# Mutating an antibody Fv against a Devosia bacteriocin-protection protein

Target, bacteriocin-protection protein from unclassified Devosia (possibly one domain): MSTSLASDITEALRSNTAALSTFEGLPPSHKREYLDWIEQAKRDDTRQRRIAGMIERLTRATHGQA

Starting Fv, with VH and VL each numbered sequentially: VH: QVQLVQSGAEVKKPGSSVKVSCKASGGTYSSLSISWVRQAPGQGLEWMGWISTVIEEENYAQKFQGRVIITADESSNTAYMELNSLKSEDTAVYYCAKKGHYYDGGGYYKSIGGLGIWGQGTMVTVSS VL: DIVLTQTPLSLPVSLGDQASISCRSSQSLLFSDGNNYLHWYLQKPGQSPKLLIYKASNRFSGVPDRFSGSGSGTDFTLKISRVEAEDLGVYFCSQSLQNTPITFGAGTKLELK

The two are predicted to dock like this:
Amino acid sequence: MSTSLASDITEALRSNTAALSTFEGLPPSHKREYLDWIEQAKRDDTRQRRIAGMIERLTRATHGQA
Amino acid sequence: QVQLVQSGAEVKKPGSSVKVSCKASGGTYSSLSISWVRQAPGQGLEWMGWISTVIEEENYAQKFQGRVIITADESSNTAYMELNSLKSEDTAVYYCAKKGHYYDGGGYYKSIGGLGIWGQGTMVTVSS
Amino acid sequence: DIVLTQTPLSLPVSLGDQASISCRSSQSLLFSDGNNYLHWYLQKPGQSPKLLIYKASNRFSGVPDRFSGSGSGTDFTLKISRVEAEDLGVYFCSQSLQNTPITFGAGTKLELK
């Protein structure tokens, strides 16, 4: 299947079932916000921090009501 | 289609503050991600900063660091730009704007990189 | 900050003329994804800016095909094949390359001779 997601993003989501479920349920505008934020990173270390940041927010939204 | 509607014109004295609102409407589940751009009379465009409630980040142009506060309220789908310690050179039209996007056919909208949706502008006049 | 230099600053035309506006960037706007993050806007008097061209060469929704953008890296051009009255106003180029503030060129006023 042709995918619009980079493999490191796909792998991070697949490794966390809750994050993947939350991500797939997001409106297209919200998905785009995360993907643009990650893809805008010039350095790979920044990119990986943003991927981890997305995963954290996606799981915090399902658990964290704080 | 998303529309951005801004608060009305303001006349302010030097040393005071102004807070301009920008309400996004017309889009179901639309994210609140807003840039602020100003234009002094007869001058060009100047980006001030940006906020995203999804990412939970805001960024400011260096020129405005320490004087501008950009916030957002997801419940009212409204972004705000507050500029403090006003001077006469802050007299300008202040715009909020939002990136445009297109649908890539893979289930995601992609950013076009440019500001495709603009508010109507808010004139702020700073005078004694 | 990335500086954008537009030429000319004023462009007198007759209706039906072809018009060409240049934007030069102090740094390459070509990103690793293969896109040039250079955009063109038109601002008519008393109106908000309106996006015309995004990522150097892509027409935004509703923009007539007489507008075209070209260029890569540091040199970009906006062309209007046949100027119409509704095309008059000030044209700005802008860049949104990552991790820098968005910046704008000084503008080019397209006006009748």
């Amino acid at each position: 299947m042709s995918t619009s997601l980079a493999s490191d993003i796909t792998e991070a989501l697949r490794s966390n079932t809750a994050a993947l479920s939350t991500f797939e349920g997001l409106p297209p505008s919200h998905k785009r916000e995360y993907l643009d934020w990650i893809e805008q990173a010039k350095r790979d270390d920044t990119r990986q921090r943003r991927i981890a940041g997305m995963i954290e927010r996606l799981t915090r939204a399902t658990h964290g009501q704080a | 289609q998303v529309q951005l509607v801004q608060s009305g014109a303001e006349v302010k004295k030097p040393g005071s503050s102004v807070k301009v609102s920008c309400k996004a409407s017309g889009g179901t589940y639309s994210s609140l991600s807003i840039s602020w751009v100003r234009q002094a009379p007869g001058q060009g465009l100047e980006w001030m900063g940006w906020i995203s409630t999804v990412i939970e980040e805001e960024n400011y142009a260096q020129k405005f660091q320490g004087r501008v506060i950009i916030t957002a309220d997801e419940s009212s789908n409204t972004a705000y730009m507050e500029l403090n310690s006003l001077k006469s050179e802050d007299t300008a039209v202040y715009y909020c704007a939002k990136k445009g996007h297109y649908y890539d056919g893979g289930g995601y909208y992609k950013s076009i990189g440019g500001l495709g949706i603009w508010g109507q502008g808010t004139m702020v006049t700073v005078s004694s | 900050d990335i500086v954008l230099t537009q030429t000319p600053l004023s462009l007198p035309v007759s209706l039906g003329d072809q018009a060409s506006i240049s934007c030069r960037s102090s740094q390459s706007l070509l990103f690793s994804d293969g896109n040039n993050y250079l955009h063109w806007y038109l601002q008519k008097p008393g109106q908000s800016p309106k996006l015309l061209i995004y990522k150097a060469s892509n027409r935004f929704s509703g923009v007539p095909d007489r507008f075209s953008g070209s260029g890569s890296g540091t040199d970009f051009t906006l062309k209007i094949s046949r100027v119409e009255a509704e095309d008059l106003g000030v044209y700005f180029c802008s860049q949104s390359l990552q991790n820098t503030p968005i910046t704008f060129g000084a503008g080019t006023k397209l006006e009748l001779k």

All structures and binding outcomes here are computed predictions, not measurements.

## Candidate 1

Problem: The starting Fv is the baseline. VH S33 hydrogen-bonds to target E33, VH I55 and E57 meet target W37, and VH Y108 lies against target S4, L5, F23, K31 and L35. Does VH S33->Y + I55->R + E57->M + Y108->L make it stickier?

Solution: No, it is predicted to be less sticky. No reliable pose emerges, and no single mutation can be blamed.

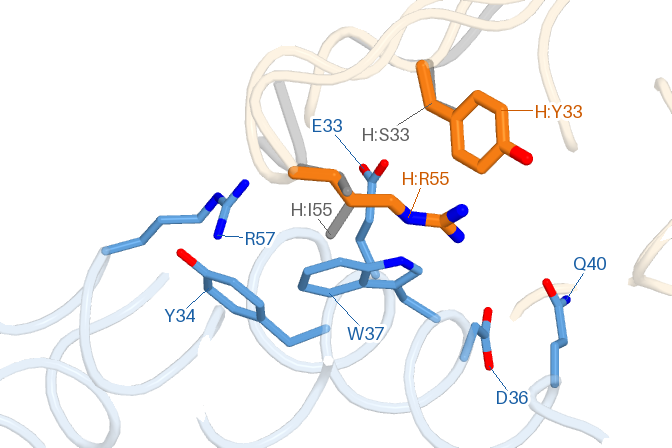
VH I55->R + S33->Y near target E33, Y34 and W37, with old side chains gray, new ones orange and target residues blue. Throughout, dashed lines are the polar contacts of just the one model drawn; only those that persist from model to model count as bonds in the text.

## Candidate 2

Problem: VH S31 and S33 both hydrogen-bond to target E33, VH D104 has no lasting contact, and VH Y108 touches target L5 and L35. With VH S31->G + S33->D + D104->N + Y108->F, would binding suffer?

Solution: Yes, predicted binding suffers badly, and the placement is uncertain. Trading the serine hydroxyls for a glycine and an acid beside target E33 may contribute, though the mutations are not separated.

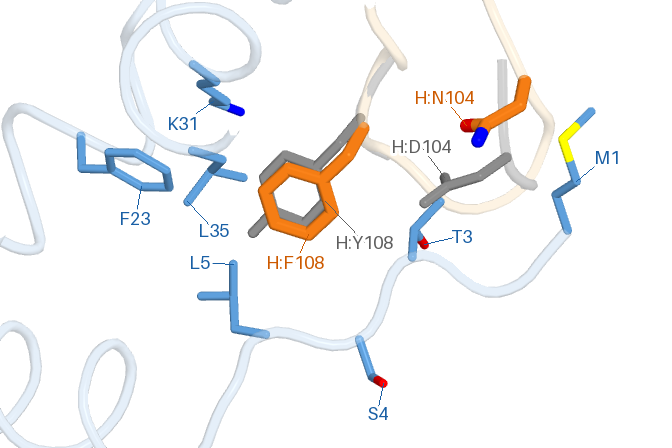
VH Y108->F + D104->N with target S4, L5, F23 and L35.

## Candidate 3

Problem: VH I55, in CDR-H2, rests against target Y34 and W37, with a backbone hydrogen bond to target R57. Does VH I55->L compromise binding?

Solution: No, it roughly matches the baseline in the prediction. Leucine keeps these contacts, and VH Y108 also reaches target S2. Similar size and hydrophobicity probably make the swap tolerable. The baseline keeps isoleucine.

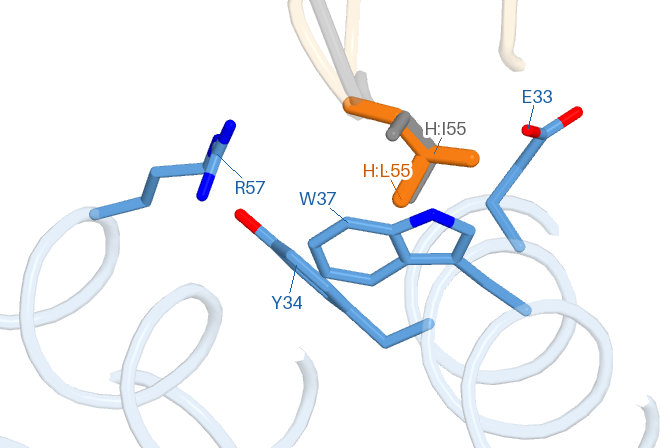
VH I55->L with target Y34, W37 and R57.

## Candidate 4

Problem: Neighbouring VH V54 nestles against target H30, E33 and Y34. Does VH V54->Y make the Fv stickier?

Solution: No, it is predicted to be far less sticky. The pose is unresolved, but a tyrosine ring may be too large for the space valine fills.

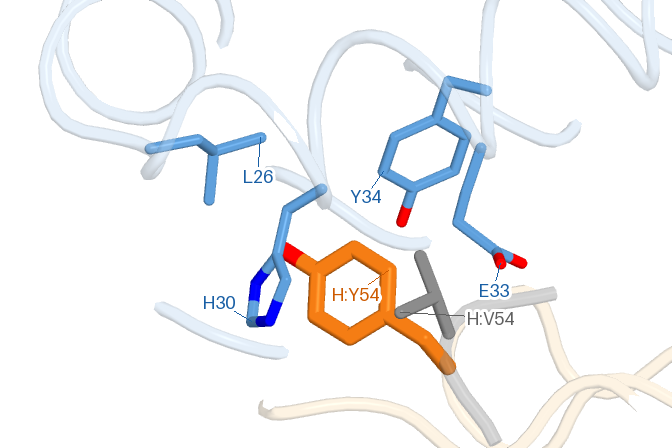
VH V54->Y with target H30, E33 and Y34.

## Candidate 5

Problem: VH S33 bonds to target E33, and VH Y109 contacts target P28 and R32. VH S111 grazes target D36, and VL N99 grazes target Q40 and K42. With VH S33->Q + Y109->T + S111->K + VL N99->S, would binding suffer?

Solution: Yes, binding is expected to suffer. Without a dependable pose, contacts cannot explain the loss.

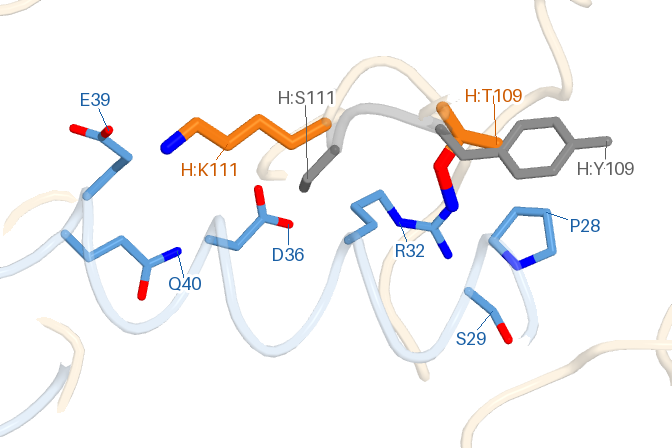
VH Y109->T + S111->K with target P28, R32 and D36.

## Candidate 6

Problem: VH E56, in CDR-H2, forms a salt bridge with target R60. Does VH E56->W compromise binding?

Solution: Yes, it compromises predicted binding. The geometry is uncertain, but neutral tryptophan cannot replace the charge pairing, a likely cost beside target R57 and R60.

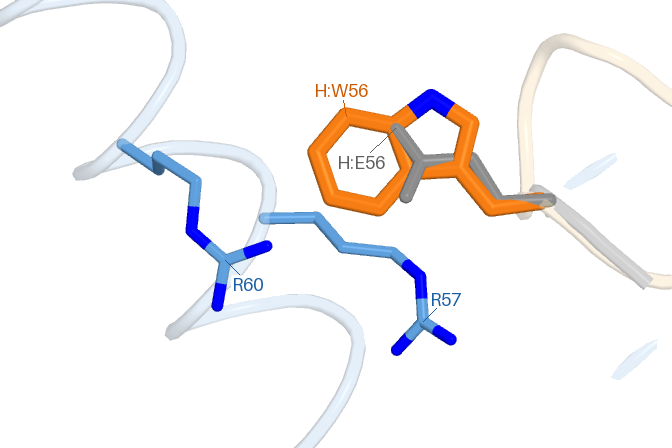
VH E56->W with target R57 and R60.

## Candidate 7

Problem: VH I55 offers a medium aliphatic side chain to the rings of target Y34 and W37. Does VH I55->W make the Fv stickier?

Solution: No, modelled stickiness falls sharply, and no trustworthy pose remains. Since leucine is tolerated, the indole's bulk is the probable trouble.

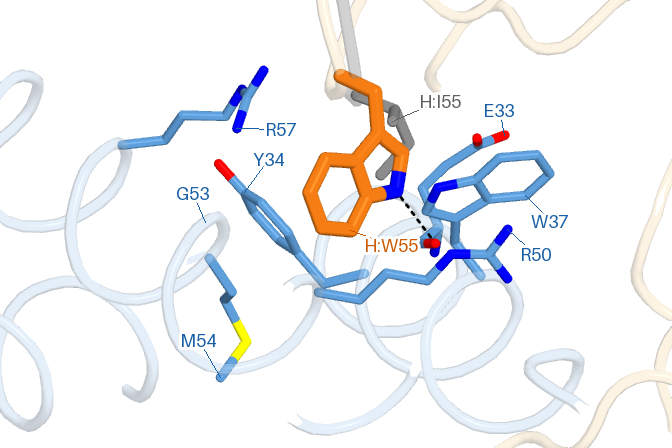
VH I55->W with target Y34, W37 and R57.

## Candidate 8

Problem: VH S31 and S33 bond to target E33, VH Y108 covers target L5 and L35, and VH S111 brushes target D36. With VH S31->Y + S33->I + Y108->H + S111->R, would binding suffer?

Solution: Yes, predicted binding suffers, with the docking left in doubt. Larger residues may crowd target E33, but any of these mutations could be responsible.

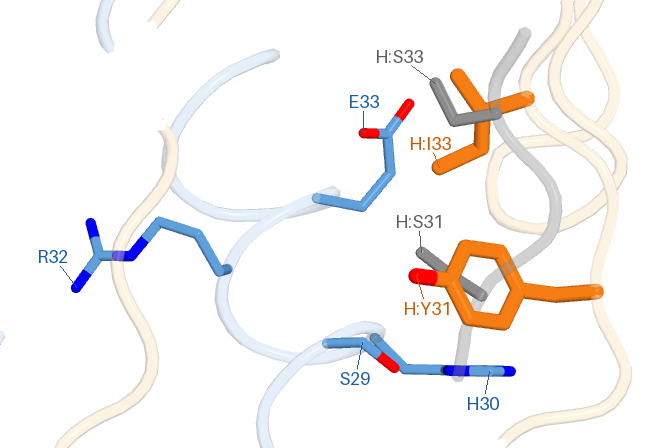
VH S31->Y + S33->I with target S29, H30 and E33.

## Candidate 9

Problem: VH K110, in CDR-H3, makes no consistent target contact. Does VH K110->R compromise binding?

Solution: No, it is a predicted improvement and becomes the baseline. Arginine hydrogen-bonds to the backbone of target S4 and leans on target L35. VH D104 also gains a hydrogen bond to target S4, and the VH S111 backbone gains one to target D36. The charge is unchanged, so arginine's reach and broad hydrogen-bonding tip probably help settle the loop.

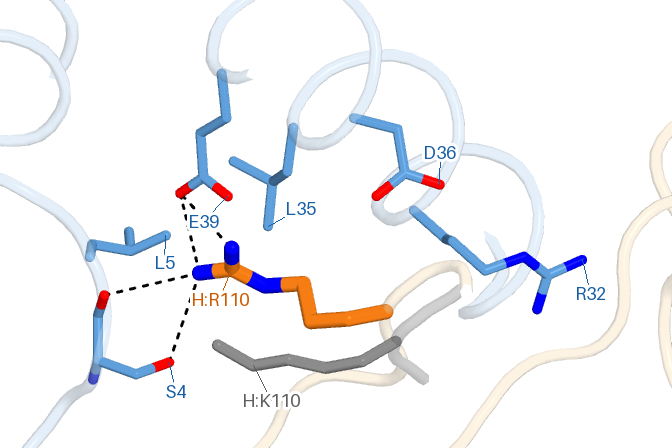
VH K110->R with target S4, L35 and D36.

## Candidate 10

Problem: In the new baseline, VH Y109 only skims target P28 and R32. Does VH Y109->S make the Fv stickier?

Solution: Yes, it is predicted to be stickier, and serine is carried forward. It sits snugly against both residues and hydrogen-bonds to target R32. A short side chain seems to let the loop approach while placing a hydroxyl within reach of the arginine.

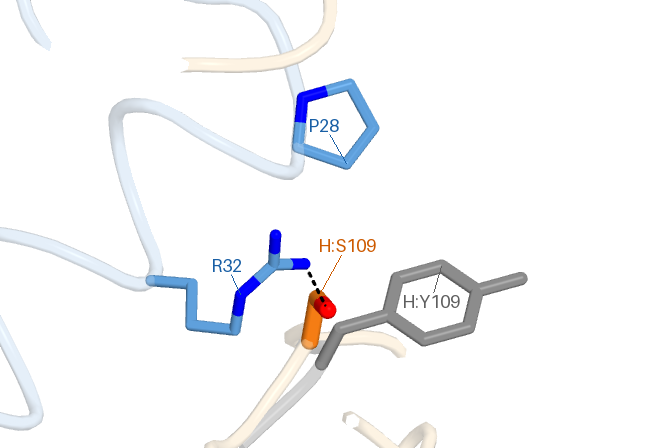
VH Y109->S with target P28 and R32.

## Candidate 11

Problem: VH Y29 contacts target P27 and S29, and VH Y103 touches target P28. VH D104 and S111 hydrogen-bond to target S4 and D36, respectively. With VH Y29->K + Y103->M + D104->E + S111->G, would binding suffer?

Solution: Yes, computed binding suffers greatly. Methionine still meets target P28, but lysine and glutamate find no stable partners, and glycine merely grazes target R32. Elsewhere, VH R110 pairs with target D36 and VH E57 bonds to target W37, while VH E56 loses a salt bridge to target R57 and VH S109 leaves target P28. The combined losses presumably outweigh the gains.

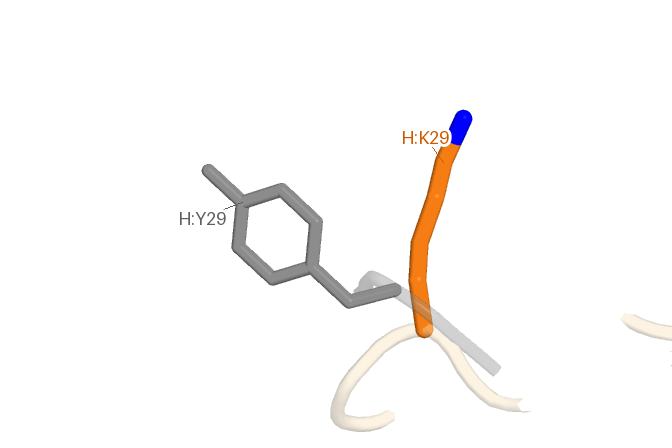
VH Y29->K, with the old binder laid onto the new pose and no target residue close enough to draw.

## Candidate 12

Problem: VH G113, in CDR-H3, has no persistent contact. Does VH G113->K compromise binding?

Solution: No, predicted binding is about level, and the baseline keeps glycine. Lysine forms a salt bridge with target D36, while VH Y29 trades its backbone bond to target S29 for contact with target H30. The cost of immobilizing and desolvating lysine may offset the new charge pair.

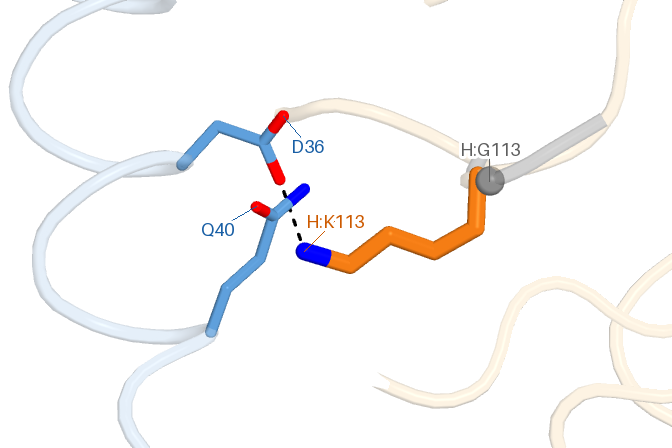
VH G113->K with target D36 and Q40.

## Candidate 13

Problem: VH S109 fits against target P28 and hydrogen-bonds to target R32. Does VH S109->I make the Fv stickier?

Solution: No, it is predicted to be much less sticky. Isoleucine touches both residues but lacks the hydrogen bond, and VH Y108 loses target L5 and K31. This supports a need for a small polar residue, as branched bulk may displace the loop.

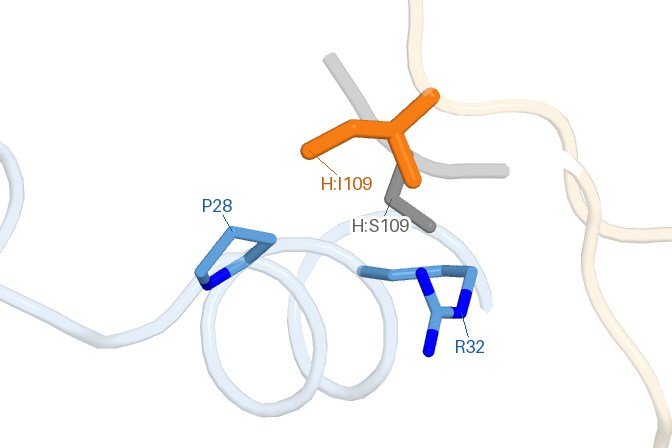
VH S109->I with target P28 and R32.

## Candidate 14

Problem: VH S30 lightly touches target S29 and H30, and VH K99 brushes target Q40. VH S109 and S111 bond to target R32 and D36, respectively. With VH S30->W + K99->Y + S109->A + S111->G, would binding suffer?

Solution: Yes, expected binding drops steeply, and no convincing pose is found. Losing the VH S109 hydroxyl is one possible cause, and the added aromatic bulk is another.

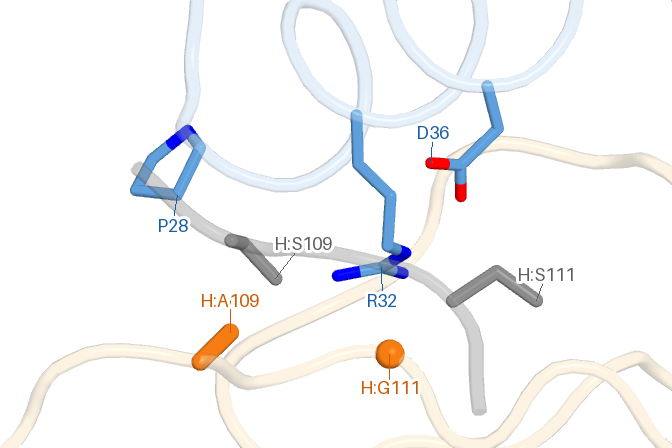
VH S109->A + S111->G with target P28, R32 and D36, the variant laid onto the earlier design's pose.

## Candidate 15

Problem: VH L32, VH G113 and VL L29 have no regular target contacts, while VL F31, in CDR-L1, lies against target E39, Q40 and K42. Does VH L32->I + G113->K + VL L29->V + F31->H compromise binding?

Solution: No, predicted binding improves, and all four mutations enter the baseline. VL H31 hydrogen-bonds to the backbone of target E39, Q40 and A41. VH K113 forms salt bridges with target D36 and E39, and VH R110 also pairs with E39. VH I32 and VL V29 stay out of contact, and VH S31 lets go of target E33.

Histidine can make polar bonds that phenylalanine cannot, which plausibly suits this exposed backbone. Still, no mutation earns individual credit, and VH G113->K alone made little difference.

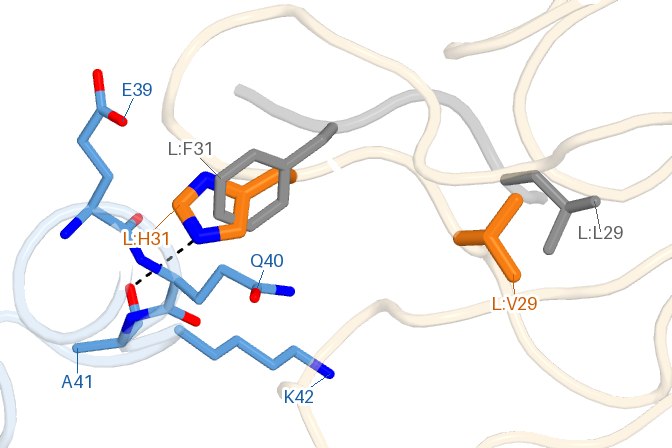
VL F31->H + L29->V with target E39, Q40, A41 and K42.

## Candidate 16

Problem: VH S31 contacts target S29 and H30, and VH E57 grazes target W37. VH Y108 spans target S2, L5, K31 and L35, and VH S111 bonds to target D36. Does VH S31->T + E57->D + Y108->L + S111->Q make the Fv stickier?

Solution: No, it is predicted to be far less sticky, with no secure pose. Leucine may cover less surface than tyrosine, but that mutation is never tested alone.

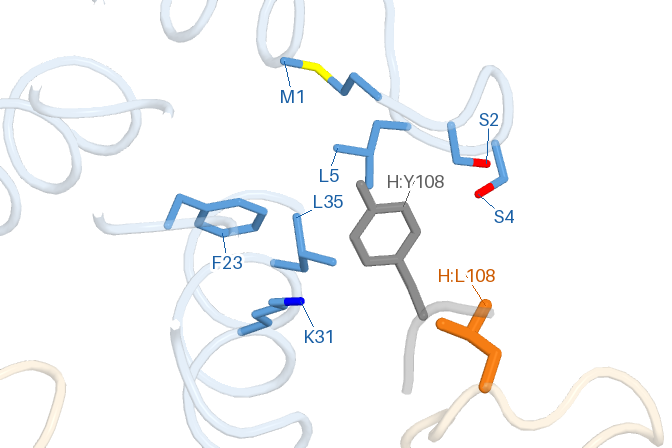
VH Y108->L with target S2, L5, K31 and L35, the variant laid onto the earlier design's pose.

## What the target wants

The best design is candidate 15, with VH L32->I + Y109->S + K110->R + G113->K + VL L29->V + F31->H. It has a confidently modelled interface and is predicted to bind far better than the start.

Final Fv: VH: QVQLVQSGAEVKKPGSSVKVSCKASGGTYSSISISWVRQAPGQGLEWMGWISTVIEEENYAQKFQGRVIITADESSNTAYMELNSLKSEDTAVYYCAKKGHYYDGGGYSRSIKGLGIWGQGTMVTVSS VL: DIVLTQTPLSLPVSLGDQASISCRSSQSVLHSDGNNYLHWYLQKPGQSPKLLIYKASNRFSGVPDRFSGSGSGTDFTLKISRVEAEDLGVYFCSQSLQNTPITFGAGTKLELK

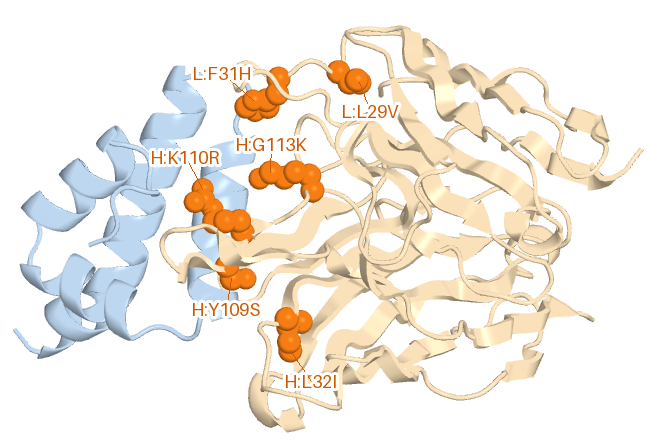
The final complex, with the target pale blue, the binder pale orange and side chains that differ from the start as orange spheres.

The predictions favor a binder that follows the target's helical face from P28 to Q40. In CDR-H3, the clearest preferences are serine at VH 109, bonding to target R32, and arginine at VH 110, reaching target S4 and L35. In CDR-H2, they favor compact aliphatic residues at VH 54 and 55 against target Y34 and W37, and glutamate at VH 56 opposite target R60.

Support is less direct for VH K113 beside acidic target D36 and E39, and for VL H31 along the adjoining backbone, since these help only as part of a group. VH Y108 and the serines at VH 31, 33 and 111 also look worth keeping: every candidate replacing them fares worse, though always with other mutations present.

The predictions argue against large aromatics at VH 54 to 56, branched hydrophobic bulk at VH 109, and assuming that an extra salt bridge alone will strengthen binding.